How does a small helical protein cover a surface where greasy side chains lie among charges and exposed backbone groups? It has to bury the former while leaving the latter with partners or with water. That is the problem posed by our target, a Hint domain-containing protein from Roseobacteraceae.

The target sequence, possibly one domain of the protein: MIARGSKVIIDSARGARRVENLRVGEYVHAPLSGKLCQIKKVYQHVLKLNLGSDWKEHQRPVVVPMLALGKQFPSRSVVVSSSQQIMIAKSQAANRYPVCEWVKASNLPNFGISIEEFPYPEIEYFEIFMSESEMIDVEGIICTSRSSKKVRSVY

The starting minibinder, 66 residues long: NFDDPNDPDSPAGIYKRMSLTEKAKSVAYMIRRFGPVDPDTIRRFVGVANLDVDEVVAEAERILAQ

In silico complex, binder last:
């Protein structure tokens, strides 16, 4: 899930929209496939983090700090849910080339990437659904998204 | 999980649905963003057997030349 105020890339020229302003029928740019993907559904979730019955551990917000994923990205702090799948690149001392991996946002410290706690008692999340699951670009963070066609396991 | 091609929302499931051209675009994107990428990383991310890796890389090189 992506927090309110996060910018999603919507075209090949890196045009952006705040996630809360995305509407059904509009398009996002899938960074890896290079496709423009039409939004089929958008879910909004408002969670009271100071009320333990209102949220699950996988929904706990993670602040990904500015430049935490490299020299350029993210261009500012981005807030995502703990279970949000993101791509990282790691340099290996024995390898001249970076290794790309998919990780849950809460697991970034396992790869030497610092995260911050979300300091506010409430969070507004958005989920974007396309006909098939596509990768989306959130301020330079490559994220997975969801398919409108299937109910999947929350784990 | 990330590596379950039967989970349509996983990275492996996403890559399984990609065409040759889309896989090549993903490799070209990784090279532009992260620099040259080793063949094992390409194989893992594009979910292809060794058969298709050379075709995917050749197409990615054509895309990067544009």

The site combines strands bearing target Met87, Cys100, Trp102 and Met135 with loops bearing Leu32, Ser33 and the polar run from Glu132 to Glu134. All structures and binding effects described here are computed predictions, with no laboratory measurement behind them. Each variant is made from, and compared with, the current lead, initially the starting design.

## Variant 1

What happens with isoleucine in place of Pro11 and arginine in place of Tyr15, both in helix 1, plus leucine in place of Phe34 in helix 2?

Prediction: The variant scores below the current lead. Pro11 rests on target Trp102 and Thr144, Tyr15 on target Met135, and Phe34 on target Met87, Ala89 and Cys100. The replacements cannot be reliably placed. Disturbed nonpolar packing is plausible, but no single swap can be blamed.

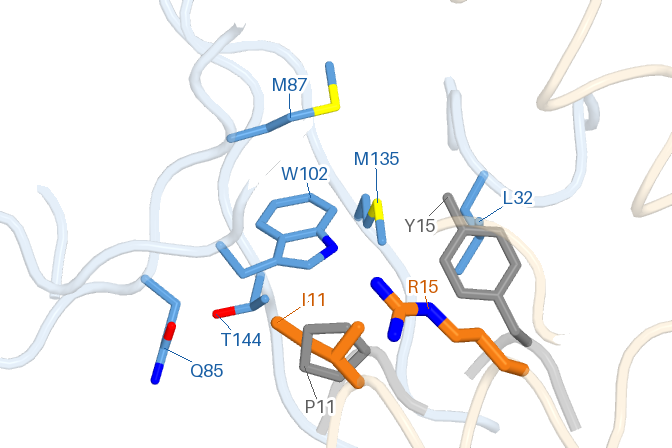
Isoleucine in place of Pro11 and arginine in place of Tyr15 near target Trp102 and Met135, with old side chains gray, new ones orange and target residues blue. Here and below, any dashes link polar atoms that lie close in one sampled model; only those that persist from model to model count as bonds in the text.

## Variant 2

How about methionine in place of Phe34 and, in helix 3, phenylalanine in place of Arg44 and threonine in place of Phe45?

Prediction: Weaker binding is expected. Both original phenylalanines touch target Met87 and Cys100, and Arg44 hydrogen-bonds to that cysteine's backbone. The new arrangement is uncertain, though phenylalanine's ring cannot replace arginine as a hydrogen-bond donor.

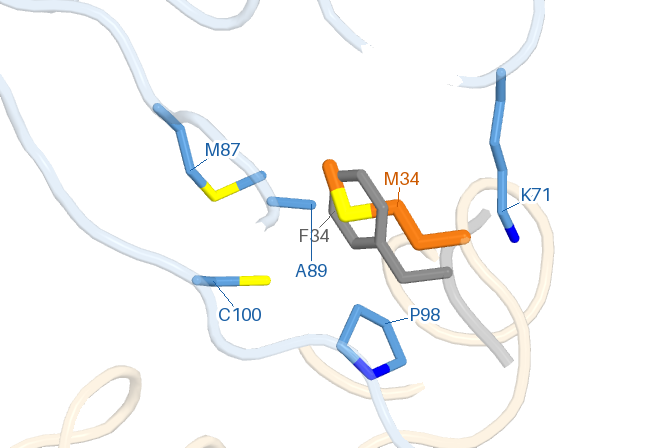
Methionine in place of Phe34, near target Met87, Ala89 and Cys100.

## Variant 3

What does leucine in place of Phe2, in the opening loop, do alone?

Prediction: This variant is predicted to bind more tightly and becomes the current lead. Leucine keeps the ring's contacts with target Gln85, Trp102 and Val103, dropping Lys104. Binder Asp9 gains a salt bridge to target Arg146 and a backbone hydrogen bond to target Gln85, while binder Met18 and Arg33 ease off target Ser33 and Ile142, respectively. The smaller side chain may let the loop settle differently.

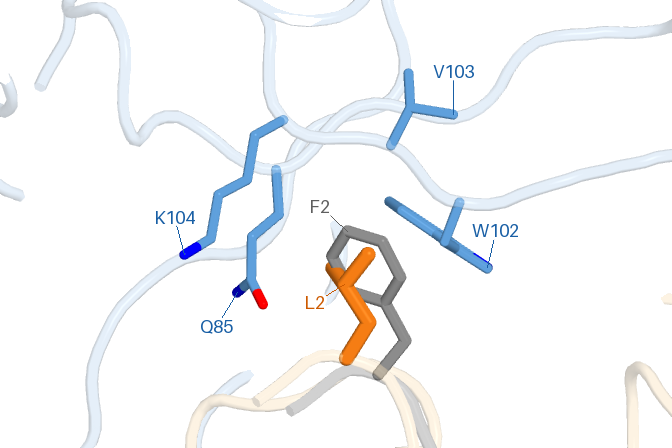
Leucine in place of Phe2, near target Gln85, Trp102, Val103 and Lys104.

## Variant 4

Does arginine in place of Lys25, in helix 2, make a difference?

Prediction: The swap is predicted to be harmless, scoring about level, and is not kept. Both positive side chains lie against target Ser33. Arginine adds a hydrogen bond to its backbone, which may merely replace one to water.

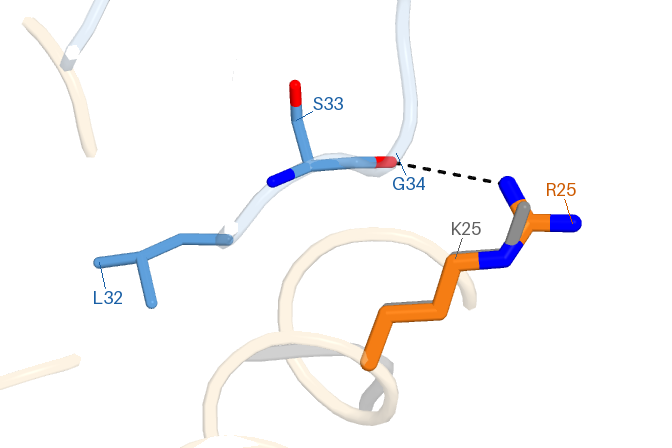
Arginine in place of Lys25, near target Leu32, Ser33 and Gly34.

## Variant 5

What follows from isoleucine in place of both Leu2 and Pro11?

Prediction: Computed binding is far weaker. Both original residues lean on target Trp102, and no dependable complex emerges without them. Isoleucine branches near the backbone and lacks proline's constraining ring, so shape may matter here as well as greasiness.

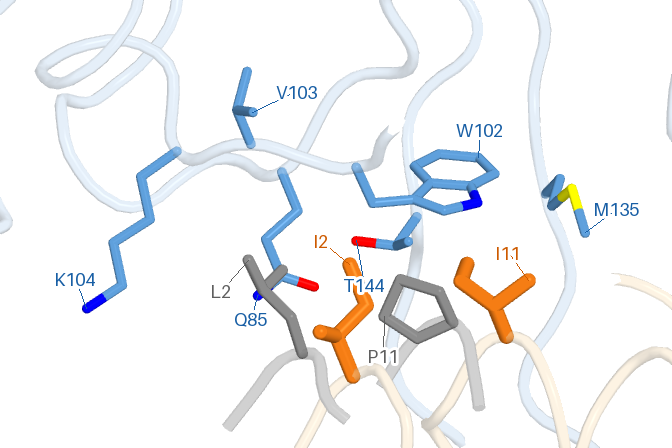
Isoleucine in place of Leu2 and Pro11, near target Gln85, Trp102 and Thr144.

## Variant 6

What of glutamine in place of loop residue Met18, alanine in place of Phe34 and glutamate in place of Arg44?

Prediction: The trio is predicted to be severely damaging. In the current lead, Met18 only grazes the target, Phe34 covers the patch around target Met87, and Arg44 pairs with target Glu101. The new contacts are unknown, but alanine could leave a gap and glutamate could face a like charge.

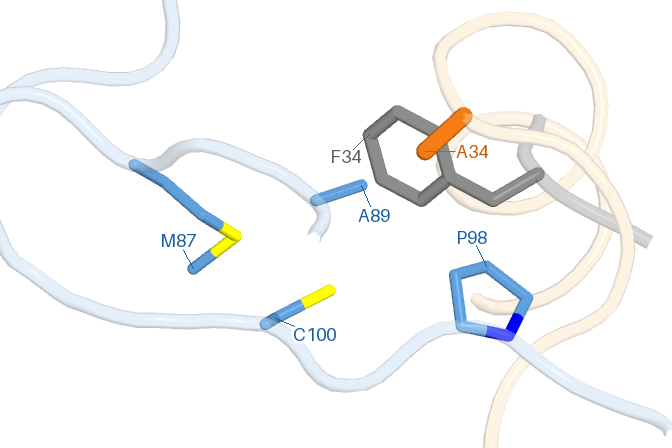
Alanine in place of Phe34, near target Met87, Ala89 and Cys100.

## Variant 7

How does the binder fare with proline in place of Asp9, glycine in place of Phe34 and aspartate in place of Pro36?

Prediction: It scores far below the current lead, and its position on the target is unresolved. The swaps remove a loop carboxylate that engages target Ser133, Arg146 and Ser147, the ring of Phe34, and a loop proline touching target Tyr97. Any of these losses could contribute.

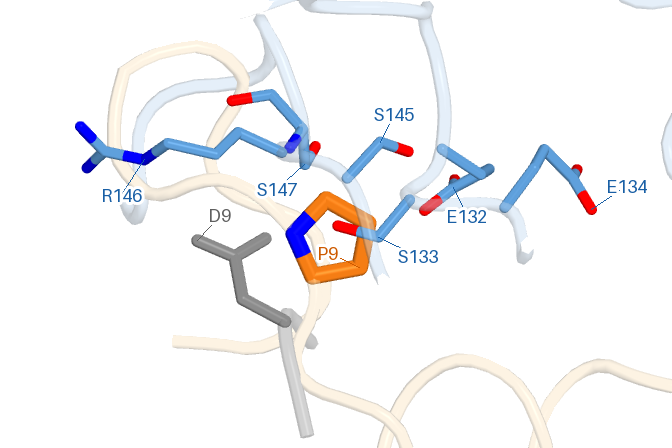
Proline in place of Asp9, overlaid on the earlier complex near target Ser133, Arg146 and Ser147.

## Variant 8

What should we expect from lysine in place of Leu2, phenylalanine in place of Asp9 and tyrosine in place of Ser26?

Prediction: The variant is predicted to bind much more weakly. With no trustworthy structure, we can only infer why. Lysine brings charge to a packing position, phenylalanine cannot form the salt bridge to target Arg146, and tyrosine may crowd the spot where helix 2 meets target Leu32 backbone to backbone.

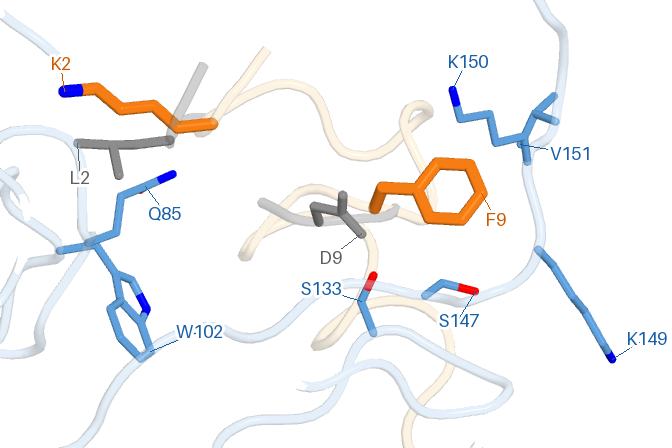
Phenylalanine in place of Asp9 and lysine in place of Leu2, near target Trp102, Ser133 and Ser147.

## Variant 9

What if we add negative charge, with aspartate in place of Asn1 and glutamate in place of Pro11?

Prediction: Together they are predicted to be very harmful. Asn1, at the chain's tip, only brushes target Gln85, whereas Pro11 sits against target Trp102. A carboxylate may suit that aromatic surface poorly, although the variant's geometry is uncertain.

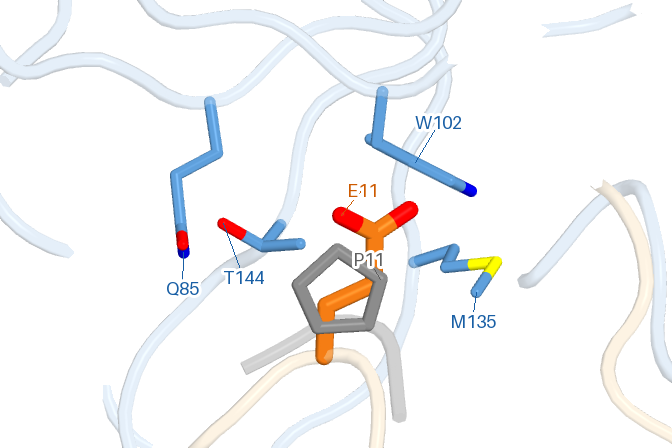
Glutamate in place of Pro11, overlaid on the earlier complex near target Trp102 and Thr144.

## Variant 10

Does aspartate in place of Glu61, in helix 4, matter?

Prediction: The swap is predicted to be tolerated, with no real gain, and the current lead stays. Neither acid holds a contact with the target. Binder Ile14 and Glu22 lose packing against target Glu134 and Lys35, respectively, at no evident cost.

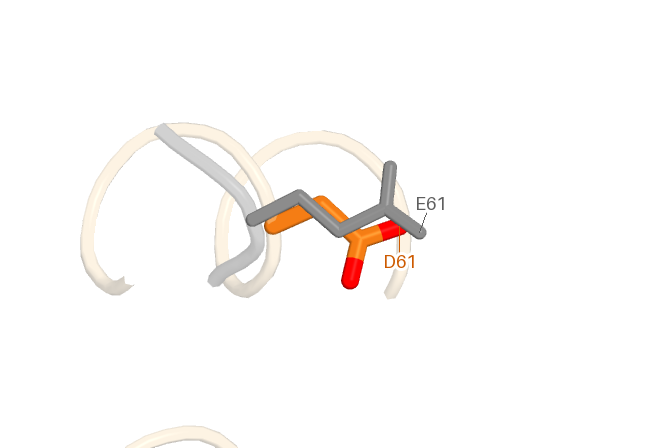
Aspartate in place of Glu61, with no target residue close enough to draw.

## Variant 11

What comes of tyrosine in place of Met18, methionine in place of Lys23 and arginine in place of Lys25?

Prediction: Modelled binding is stronger, and all three swaps enter the current lead. Where Met18 hardly reaches the surface, tyrosine lies against target Ser33 and Glu134 and hydrogen-bonds to the latter, a natural role for a ring tipped with a hydroxyl. Position 23, in helix 2, has no steady contact either way, and Arg25 stays on target Ser33.

Binder Tyr15 and Val37 also gain packing on target Trp102 and Cys100, respectively, and Ser26 adds a hydrogen bond to target Leu32's backbone. Tyrosine is a tempting explanation, but it is never tested alone.

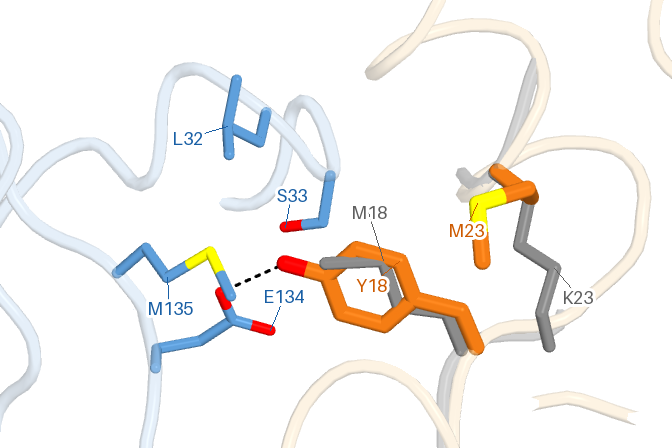
Tyrosine in place of Met18 and methionine in place of Lys23, with target Ser33, Glu134 and Met135.

## Variant 12

How does helix 2 respond to leucine in place of Glu22, asparagine in place of Ser26 and leucine in place of Phe34?

Prediction: The result scores far below the current lead. Glu22 forms a salt bridge with target Lys35, Ser26 fits against target Leu32, and Phe34 covers target Ala89 and Cys100. No reliable complex shows what replaces these contacts; lost charge pairing and altered fit are both candidates.

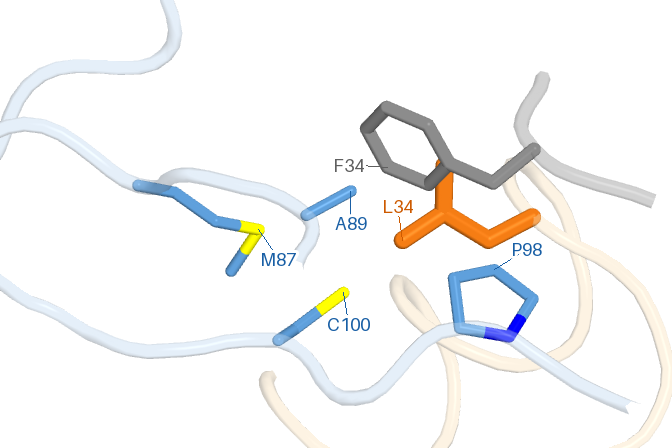
Leucine in place of Phe34, near target Met87, Ala89 and Cys100.

## Variant 13

And alanine in place of Glu22, with glutamate in place of loop residue Asp38?

Prediction: This variant is predicted to bind more weakly. Alanine still touches target Ser33 but loses target Lys35. The longer Glu38 keeps aspartate's contacts and also reaches target Asn95, Arg96 and Tyr97. Elsewhere, other contacts form while binder Asp9 and Ser26 each lose a hydrogen bond. The missing salt bridge may outweigh the additions, though the swaps are not separated.

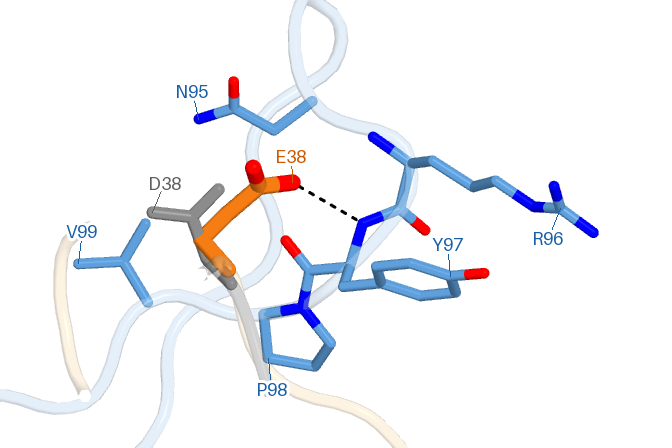
Glutamate in place of Asp38, near target Asn95 through Val99.

## Variant 14

What results from glutamine in place of Tyr15 and arginine in place of Glu22?

Prediction: Expected binding is much weaker. Glutamine removes a ring that lies on target Trp102 and Met135, and arginine puts a positive charge where target Lys35 has a negative partner. Either could explain why no convincing complex appears.

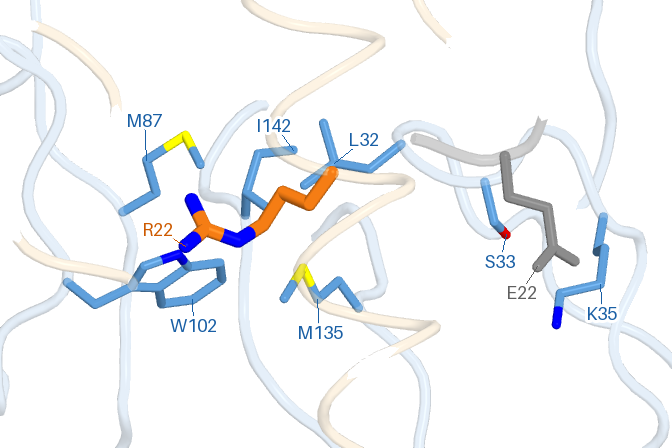
Arginine in place of Glu22, overlaid on the earlier complex near target Ser33 and Lys35.

## Variant 15

Where do threonine in place of Pro11, lysine in place of Glu22 and tyrosine in place of Thr41 take us?

Prediction: The set is predicted to be highly damaging, and the binder's placement is unclear. Proline's fit against target Trp102 is given up, lysine may repel target Lys35, and tyrosine may be too large where Thr41, in helix 3, meets target Cys100.

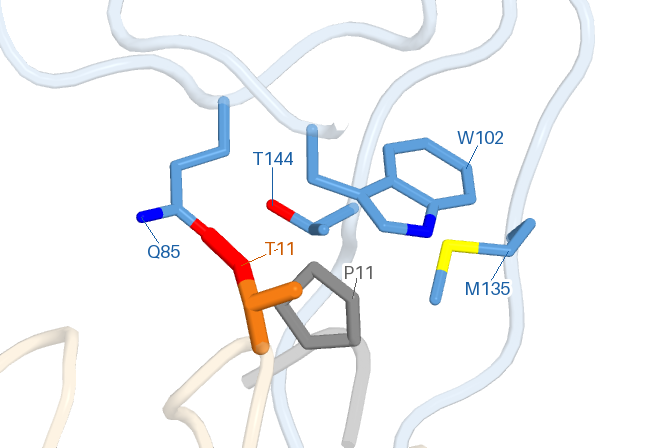
Threonine in place of Pro11, near target Gln85, Trp102 and Thr144.

## Variant 16

What about glutamate in place of Phe45 and glycine in place of loop residue Asn50?

Prediction: The pair is predicted to be advantageous and joins the current lead. Phe45 rests on target Cys100 and Trp102, which glutamate only skims, and position 50 has no lasting contact before or after. Binder Asp9 and Ser26 each lose a hydrogen bond too, so the contacts do not explain the gain.

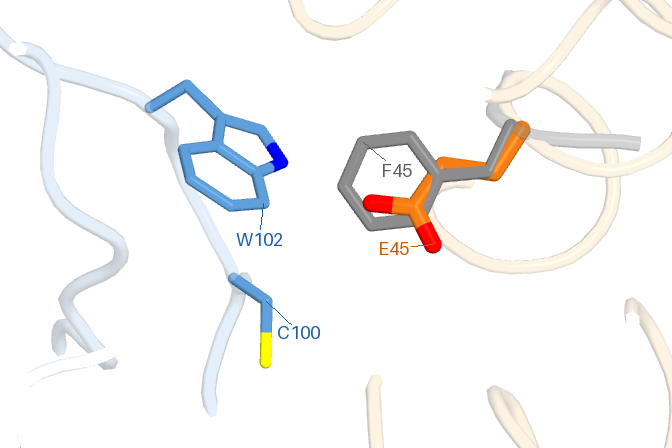
Glutamate in place of Phe45, near target Cys100 and Trp102.

## Variant 17

What is the effect of glutamate in place of Pro5 in the opening loop, leucine in place of Val48 in helix 3 and aspartate in place of Glu61?

Prediction: The variant scores far below the current lead and cannot be placed with confidence. None of the original residues steadily touches the target, so contacts offer no explanation. Since Asp61 alone is tolerated in an earlier design, the other swaps may disturb the binder's own shape.

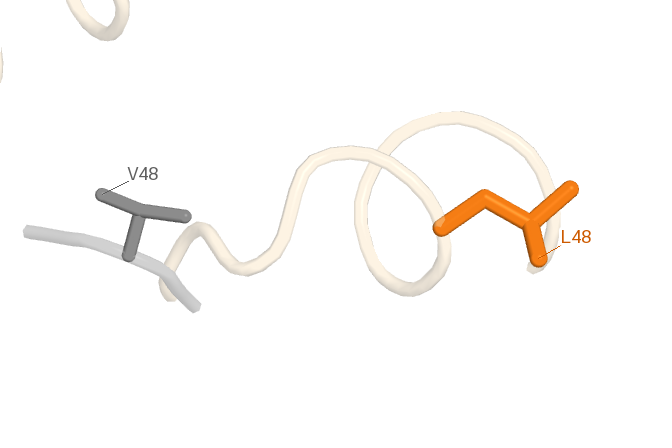
Leucine in place of Val48, overlaid on the earlier complex, with no target residue close enough to draw.

## What the target asks for

Variant 16 is the best design overall, scoring far above the start with a confidently predicted interface. It carries Leu2, Tyr18, Met23, Arg25, Glu45 and Gly50.

Its sequence: NLDDPNDPDSPAGIYKRYSLTEMARSVAYMIRRFGPVDPDTIRREVGVAGLDVDEVVAEAERILAQ

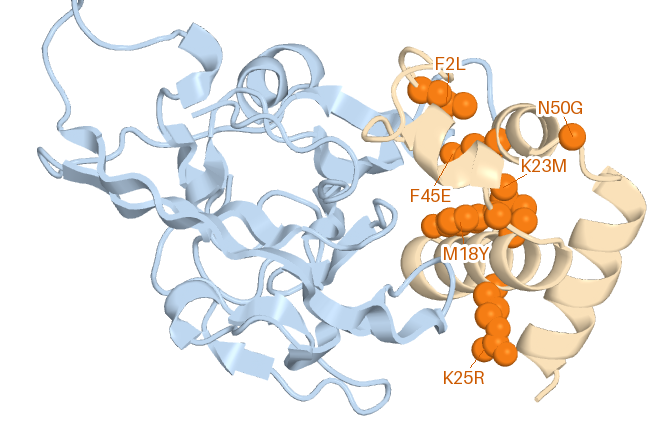
The final complex, with the target pale blue, the binder pale orange and side chains that differ from the start as orange spheres.

The predictions favor nonpolar packing on the target's strands: proline at binder position 11 against target Trp102, Ile14 and Tyr15 against target Met135, and phenylalanine at 34 over target Met87, Ala89 and Cys100. Leucine is preferred to phenylalanine at position 2, the only gain traced to a single swap, although it is not among the final contacts.

Around that core they favor matched polar groups: Asp9 for target Ser133 and Arg146, Tyr18 for target Glu134, Glu22 for target Lys35, and a small Ser26 beside target Leu32. Binder Arg17 pairs with target Glu132 and binder Tyr29 covers target Ile142, but neither is varied, nor is Ile14.

They disfavor replacing Asp9, Pro11, Tyr15, Glu22, Ser26 or Phe34, though that evidence comes entirely from combined swaps. They also caution against judging by contacts alone: a variant can touch more of the target and score lower, or give up the ring of Phe45 and score higher.